An antibody Fv against a Ferrovibrio heavy metal-associated domain

The starting design was an antibody Fv that sat with loops from both its heavy and light chains against a heavy metal-associated domain-containing protein from Ferrovibrio. All structures and changes in binding described here were predicted, and none was measured. Residues are numbered sequentially along each chain; those marked heavy or light are the binder's, and the rest are the target's.

Target: MYVLSIEGMTCEACKRAISTAIGLAAPGIPFEVDLARNQVRFNALPTTAQATVRNAIRDAGYGILETGSR

Starting design: VH: QVHLVQSGSELKKPGASVKVSCKASGYTFTEYAMKWVRQAPGQGLEWMGWIDPEDGYTAYAQGFTGRFVFSLDTSVDTAFLEISSLKTEDTGIYYCATIYVEDDDDDEDVERQTSVWGRGTLVTVSS VL: QSVLTQPPSASGTPGQSVNISCSGSSSLIRNNDLYWYQQLPGTAPKLLIYRFTKRPSGVPDRFSGSKSDTSASLAISGLRSEDEADYYCATFDPSIRQNLFGGGTKLTVL

Backbone model:
């Protein structure tokens, strides 16, 4: 599991923007966006896609407080 | 115990450079973004930007996109702030900080965050 | 331009309650995380409140946060002389990829 703690993701519009950015950056890879925990979670994210996903979130304007595999 | 230990105060002349260090301990350095904050004498806090030790990504606030450079040495868990072409208005205290996520114990209210700050590095730029 | 506005000063007597306000545009307050920091004289800032209302471990519950569409408030009950400090609100604004600080509020305990 690959988990990102997101800074600035506090509303449904934020969740939609982040979901769109990830879907374009990593097509076909399942993920969850959890507003209550300020997290994006991947059951499995290939190492080759990790930087692309982080950059998609940053390019959408959001900060990443913490990254970690769990 | 989570700590950020910053280098000691600096006295410089205009036009010189300075490199402030911030050594992290007590947590996995690459998992948390490092933030930099400036405080001029008698003034409020100013956000300078952040660096992600996971991949070196940097974001600089407006006003800090030129002479200010964040860098890392992950072999010794240390972040750096370098300021080139120092001006007298660069005088101030420079802090490193991180938002540390401490506890994930399944309480329905809980993402527990705290901040960890260095004690600050005073940089004085004077003729 | 994104701005967080705080009163420059506030005061109270020991045992009383004080509120410190932080205002901004509705998009800035409604859509972003909001933090409160305490800076005791001569020390680094310390996080008191994150996500408008949540307290880090070790922060007493006499510090509390609240929000509306255009503002946030830090309440300090049971005021003590050691609460004399500068207080800053802060947020992360995704539109500029930056944190912002309010101008700070100097709290005096009389």
């Amino acid at each position: 599991m690959y988990v990102l703690s997101i800074e600035g993701m506090t509303c449904e519009a934020c969740k939609r923007a982040i979901s769109t950015a990830i879907g374009l950056a990593a097509p076909g890879i399942p993920f969850e966006v959890d507003l209550a925990r300020n997290q994006v979670r991947f059951n499995a994210l290939p190492t080759t896609a990790q930087a692309t996903v982080r950059n998609a979130i940053r390019d959408a304007g959001y900060g990443i407080l913490e990254t970690g595999s769990r | 115990q989570v700590h950020l230990v910053q280098s000691g105060s600096e006295l410089k002349k205009p036009g010189a450079s300075v490199k402030v260090s911030c050594k992290a301990s007590g947590y996995t350095f690459t998992e948390y973004a490092m933030k930099w904050v400036r405080q001029a004498p008698g003034q409020g806090l100013e956000w300078m930007g952040w660096i992600d030790p996971e991949d070196g990504y940097t974001a600089y606030a407006q006003g800090f996109t030129g002479r200010f450079v964040f860098s890392l040495d992950t072999s010794v868990d240390t972040a750096f702030l370098e300021i080139s072409s120092l001006k007298t208005e660069d005088t101030g205290i420079y802090y490193c900080a991180t938002i540390y996520v401490e506890d994930d114990d399944d309480d329905e209210d809980v993402e527990r965050q705290t901040s960890v700050w260095g004690r600050g590095t005073l940089v004085t730029v004077s003729s | 331009q994104s701005v967080l506005t705080q009163p420059p000063s506030a005061s109270g007597t020991p045992g009383q309650s004080v509120n410190i306000s932080c205002s901004g545009s509705s998009s800035l307050i409604r859509n972003n995380d909001l933090y409160w920091y305490q800076q005791l004289p001569g020390t680094a800032p310390k996080l008191l409140i994150y996500r408008f209302t949540k307290r880090p471990s070790g922060v007493p519950d006499r510090f509390s946060g609240s929000k509306s569409d255009t503002s946030a408030s830090l309440a300090i009950s049971g005021l003590r002389s050691e609460d004399e400090a500068d207080y800053y609100c802060a947020t992360f604004d995704p539109s500029i990829r930056q944190n912002l600080f309010g101008g700070g509020t100097k709290l005096t305990v009389l």

Heavy CDR-H1 made backbone hydrogen bonds with Leu65 and Thr67 in a target strand, while CDR-H2 met the helix carrying Arg54 and Arg58, and CDR-H3 reached Leu65 and Arg37. The light chain covered the loops around Thr10 and Gly61, and both chains bonded to Glu7. Each candidate was made from, and compared with, the best design so far, called the template.

The first candidate was light Arg97→Trp, in CDR-L3, where the arginine hydrogen-bonded to the backbone of Arg58 and lay against Gly61. The prediction: a far worse binder, which was set aside. No reliable pose emerged. A rigid, uncharged ring probably suited this spot at the helix end poorly compared with a flexible, positive side chain.

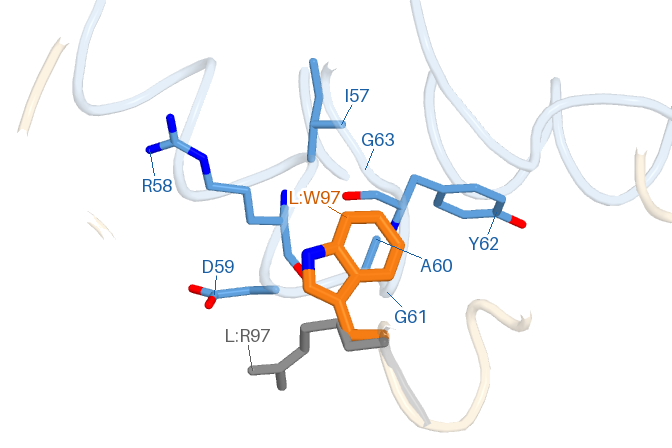
Light Arg97→Trp laid onto the template's pose near Arg58, Asp59 and Gly61, with the old side chain gray, the new one orange and target residues blue. Here and below, any dashes link polar atoms that lie close in one sampled model; the discussion ignores those that don't recur across predictions.

Next came heavy Tyr57→Gln + light Asn32→Met. The tyrosine, in CDR-H2, rested on Arg58, and the asparagine, in CDR-L1, bonded through its backbone to Thr10. With this pair, the binder was predicted to hold the target far less firmly, and neither change was kept. The complex could not be modelled with confidence, and this candidate alone could not show which change was responsible.

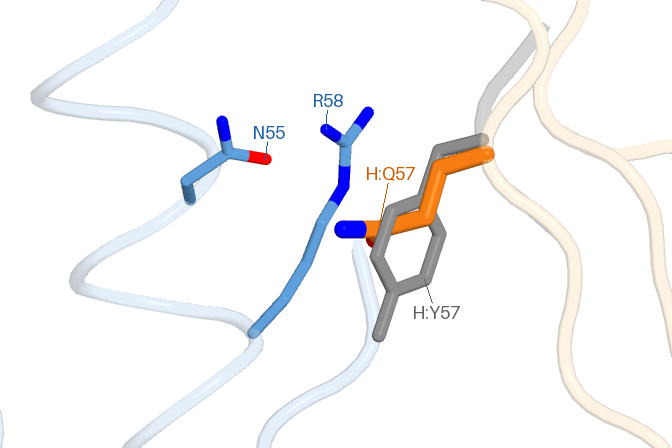
Heavy Tyr57→Gln laid onto the template's pose beside Asn55 and Arg58.

Light Asn32→Asp put a negative charge, with little change in shape, on that same residue beside Thr10. The computed outcome was a large loss of binding, and the asparagine stayed. There was no dependable pose to inspect. A backbone bond need not depend on the side chain, so the earlier contact did not explain the loss; an added charge next to light Asp33 may have unsettled the loop.

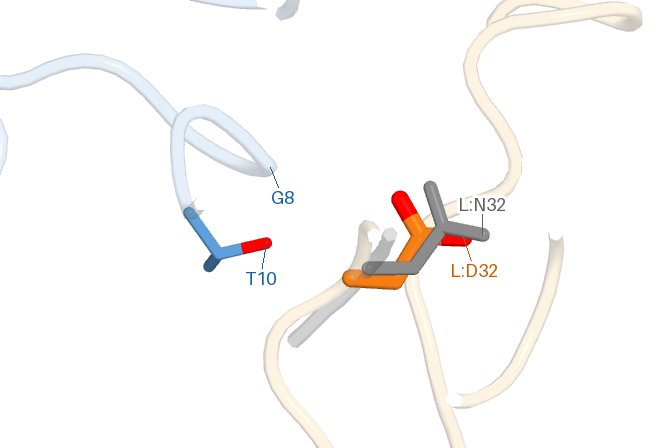
Light Asn32→Asp with Gly8 and Thr10.

Heavy Thr30→Ser + heavy Lys35→Asp changed a CDR-H1 threonine that only grazed Thr67 and a lysine that formed a salt bridge with Glu7. In this variant, predicted recognition of the target was far poorer than in the template, which was retained. The binder's placement became uncertain. Turning the partner of Glu7 into another acid was the likelier cause, although neither change was tried alone.

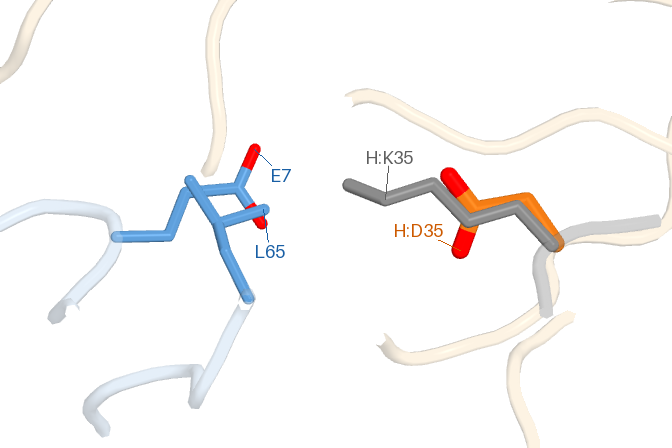
Heavy Lys35→Asp laid onto the template's pose near Glu7 and Leu65.

Heavy Glu111→Val replaced a CDR-H3 residue that packed against Arg37 without forming a salt bridge. The prediction: a better binder, which became the template. The valine still packed against Arg37, so the contacts gave no clear explanation. A small nonpolar group may have suited the hydrocarbon part of the arginine better than an unpaired acid from an already acidic loop.

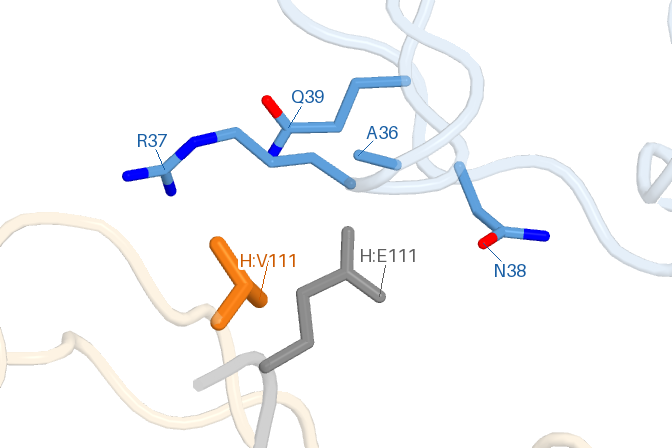
Heavy Glu111→Val with Ala36, Arg37, Asn38 and Gln39.

In heavy Glu31→Asp + heavy Glu54→Phe, the first glutamate, in CDR-H1, bonded backbone to backbone with Thr67 and sat near the like charge of Glu66; the second, in CDR-H2, scarcely reached Arg54. With these changes, the binder was expected to hold the target more firmly, and both were carried forward.

Heavy Asp31 kept the backbone bond, packed against Thr67 and no longer crowded Glu66, while heavy Phe54 lay against Arg54 and Thr67. Heavy Trp50 gained contact with Arg58, and heavy Tyr32 lost its hydrogen bond to Glu66. Either reduced repulsion or the new aromatic packing could have accounted for the gain.

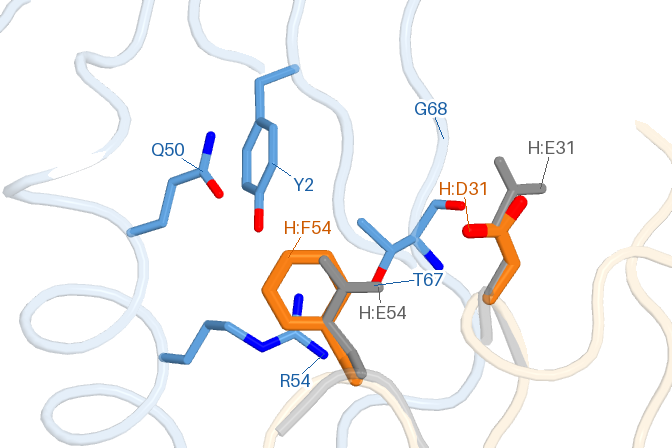
Heavy Glu31→Asp + heavy Glu54→Phe with Tyr2, Arg54 and Thr67.

Light Pro94→Ala trimmed a CDR-L3 proline that rested on Gly61 and Tyr62. The predicted outcome was a loss of binding, so the proline stayed. Alanine still touched Tyr62 but no longer reached Gly61, suggesting that a methyl group was too small to cover this loop.

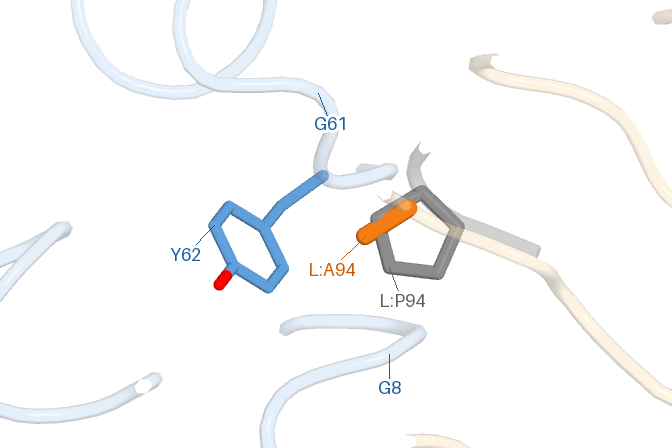
Light Pro94→Ala with Gly8, Gly61 and Tyr62.

Light Arg97→Lys altered an arginine that now bonded to the backbones of Arg58 and Asp59 and lay against Gly61. In this variant, computed recognition was about equal to that of the template, which was kept. Lysine lost the hydrogen bonds but packed against Asp59 and Gly61. Set beside the tryptophan result, this suggested that a long, flexible, positive side chain mattered more than those particular bonds.

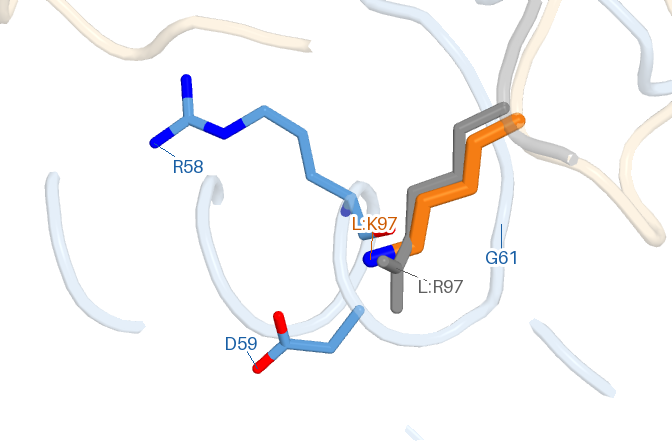
Light Arg97→Lys with Arg58, Asp59 and Gly61.

Heavy Tyr57→Gln was then tried alone, removing the ring that rested on Arg58. The prediction: a far worse binder, and the template stood. No trustworthy pose was found. An aromatic face pairs well with arginine's flat, charged end, and glutamine probably could not replace it. This change could have sufficed for the earlier paired loss, though that did not show light Met32 to be harmless.

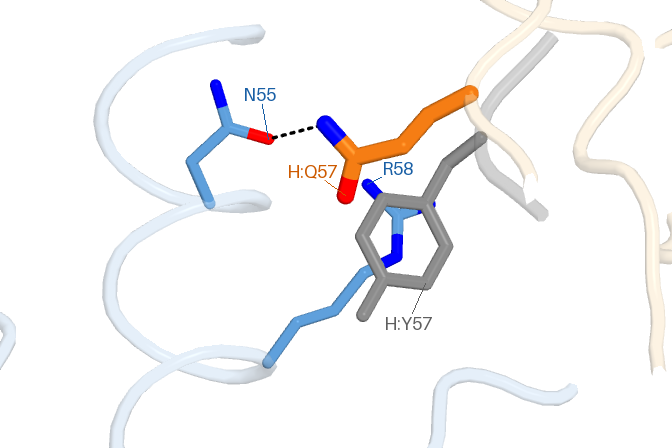
Heavy Tyr57→Gln with Asn55 and Arg58.

Light Phe92→Trp enlarged a CDR-L3 ring that packed against Glu7, Gly8, Tyr62 and Gly63. With it, the binder was predicted to hold the target more firmly, and it became the template. Tryptophan kept those contacts and added a hydrogen bond to the backbone of Gly61. Glycines leave the backbone exposed, which probably favored a broad ring with its own NH donor.

Elsewhere, heavy Tyr32 regained its bond to Glu66, heavy Phe54 reached Tyr2 and heavy Asp55 packed against Arg54. Heavy Trp50 drew away from Gly63, as did light Pro94 from Tyr62.

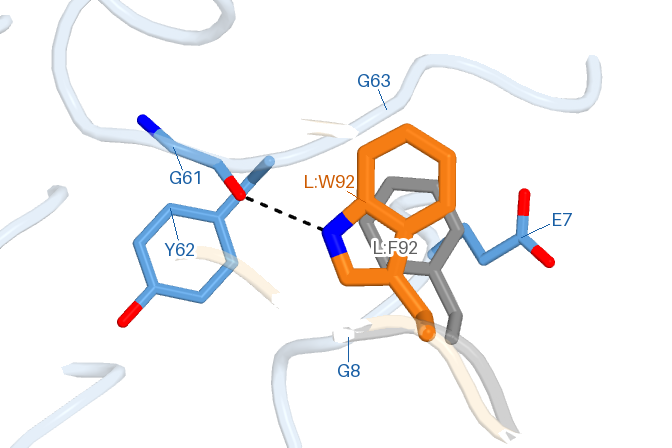
Light Phe92→Trp with Glu7, Gly8, Gly61, Tyr62 and Gly63.

Light Arg97→Lys was repeated on this template, where the arginine bonded to the backbone of Asp59 and packed against Asp59 and Gly61. The modelled outcome was no real change in binding, and arginine was retained. Lysine again kept the packing without the bond, consistent with charge and reach being enough. Heavy Asp109 replaced heavy Asp103 as the salt-bridge partner of Arg37, and light Asn32 regained its backbone bond to Thr10.

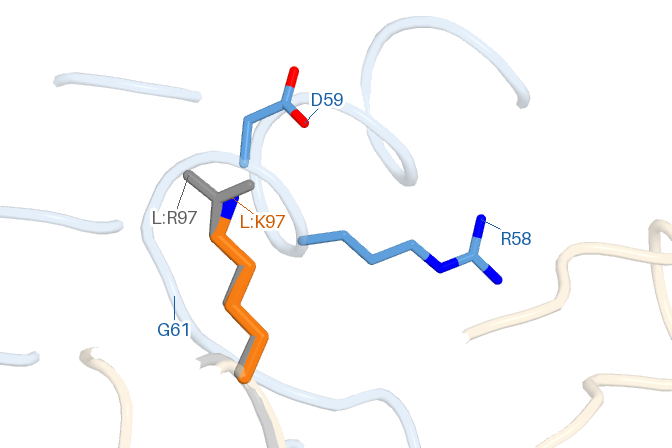
Light Arg97→Lys with Arg58, Asp59 and Gly61.

Heavy Asp52→Met + heavy Tyr57→Ile altered CDR-H2, where the aspartate formed salt bridges with Arg54 and Arg58 and the tyrosine rested on Arg58. In this variant, predicted recognition was far poorer than in the template, and the pair was dropped.

Methionine only brushed Arg58, Ile64 and Thr67, while isoleucine still packed against Arg58. Heavy Phe54, Asp55 and Val101 lost their packing with Tyr2, Arg54 and Glu66 respectively, though heavy Asp109 gained a salt bridge to Arg37. Losing the charge, the ring or both probably weakened the hold on the helix.

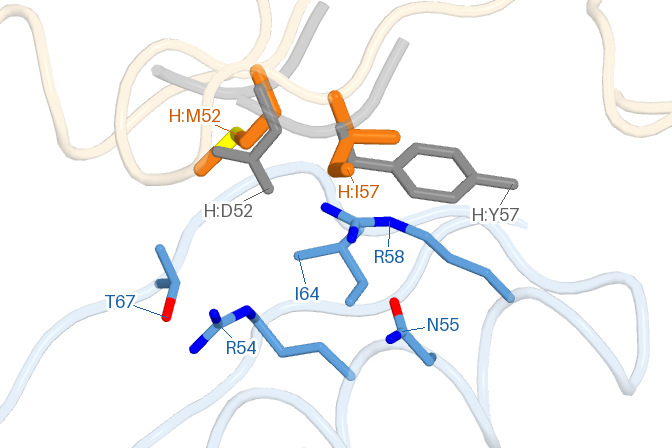
Heavy Asp52→Met + heavy Tyr57→Ile with Arg54, Arg58, Ile64 and Thr67.

Heavy Asp31→Glu restored the original residue where aspartate packed against Thr67 and bonded to its backbone. The prediction: essentially no change in binding, so aspartate stayed. Glutamate kept those contacts and again approached Glu66. That repulsion apparently cost little, pointing to heavy Phe54 as the main source of the earlier paired gain.

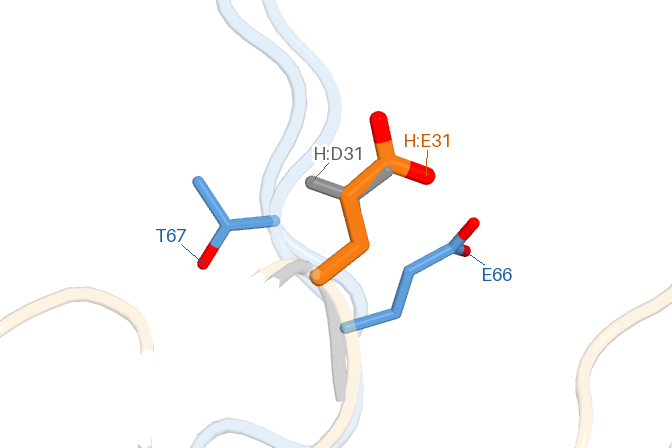
Heavy Asp31→Glu with Glu66 and Thr67.

Heavy Asp109→Ser + light Arg51→Tyr changed a CDR-H3 aspartate whose backbone bonded to Arg37, and a CDR-L2 arginine that bonded to the backbones of Leu35 and Ala36 and packed against Asn38. With this pair, the binder was expected to hold the target far less firmly, and the template was kept.

Serine made only glancing contact with Ala36 and Arg37. Tyrosine packed against and hydrogen-bonded to Asn38 but lost the backbone bonds, while light Asn32 bonded to Thr10 again. Both changes loosened contact with the same short stretch, a likely cause that could not be assigned to either alone.

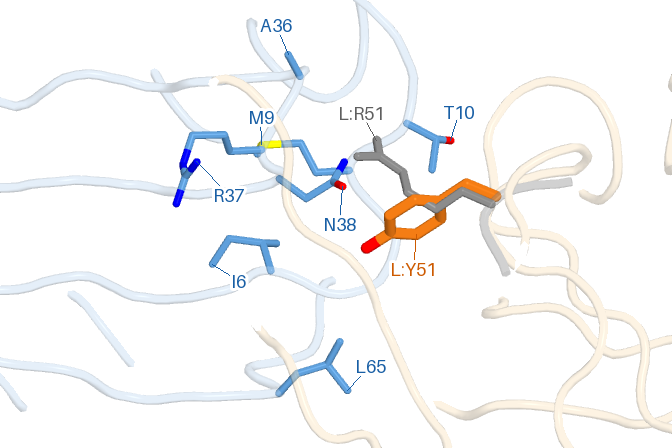
Light Arg51→Tyr with Ala36, Arg37 and Asn38.

Light Pro94→Val replaced the proline, which by now rested only on Gly61. The predicted outcome was no real change in binding, and proline remained. Valine touched both Gly61 and Tyr62, and heavy Trp50 returned to Gly63. Heavy Asp55 lost its packing with Arg54, and light Asn31 and Asp33 lost their bonds to Thr10 and Gly8. Given the alanine result on an earlier template, nonpolar bulk seemed to matter more here than proline's rigidity.

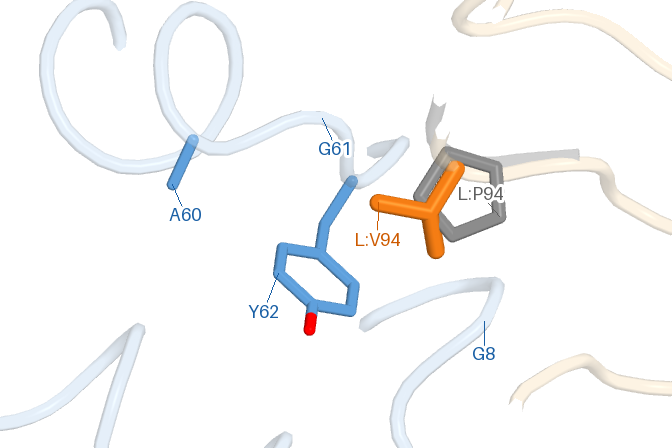
Light Pro94→Val with Gly8, Gly61 and Tyr62.

The best design overall carried heavy Glu31→Asp + heavy Glu54→Phe + heavy Glu111→Val + light Phe92→Trp. It was predicted to bind far better than the starting design, with a confidently modelled interface.

Final design: VH: QVHLVQSGSELKKPGASVKVSCKASGYTFTDYAMKWVRQAPGQGLEWMGWIDPFDGYTAYAQGFTGRFVFSLDTSVDTAFLEISSLKTEDTGIYYCATIYVEDDDDDEDVVRQTSVWGRGTLVTVSS VL: QSVLTQPPSASGTPGQSVNISCSGSSSLIRNNDLYWYQQLPGTAPKLLIYRFTKRPSGVPDRFSGSKSDTSASLAISGLRSEDEADYYCATWDPSIRQNLFGGGTKLTVL

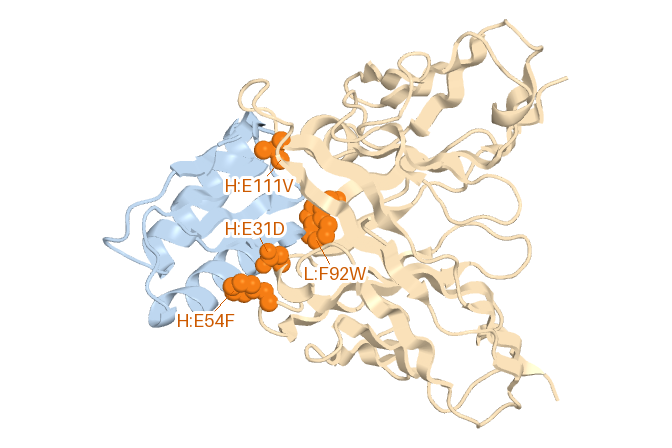
The whole final complex, with the target pale blue, the binder pale orange and side chains that differ from the start as orange spheres.

Against Arg54 and Arg58, the predictions favored aromatic rings at heavy 54 and 57, alongside the salt bridges of heavy Asp52 and Asp55. Around Gly61, they favored tryptophan at light 92, proline or valine at light 94, and arginine or lysine at light 97. Near Arg37, valine beat glutamate at heavy 111, while heavy 31, which bonded to Thr67 through its backbone, accepted either acid.

They also favored keeping heavy Lys35 opposite Glu7, and heavy Asp109 and light Arg51 along Leu35 to Asn38, though these, like heavy Asp52, were changed only in pairs. The choices to avoid, by prediction, were glutamine at heavy 57, tryptophan at light 97, alanine at light 94, aspartate at light 32 and probably an acid facing Glu7.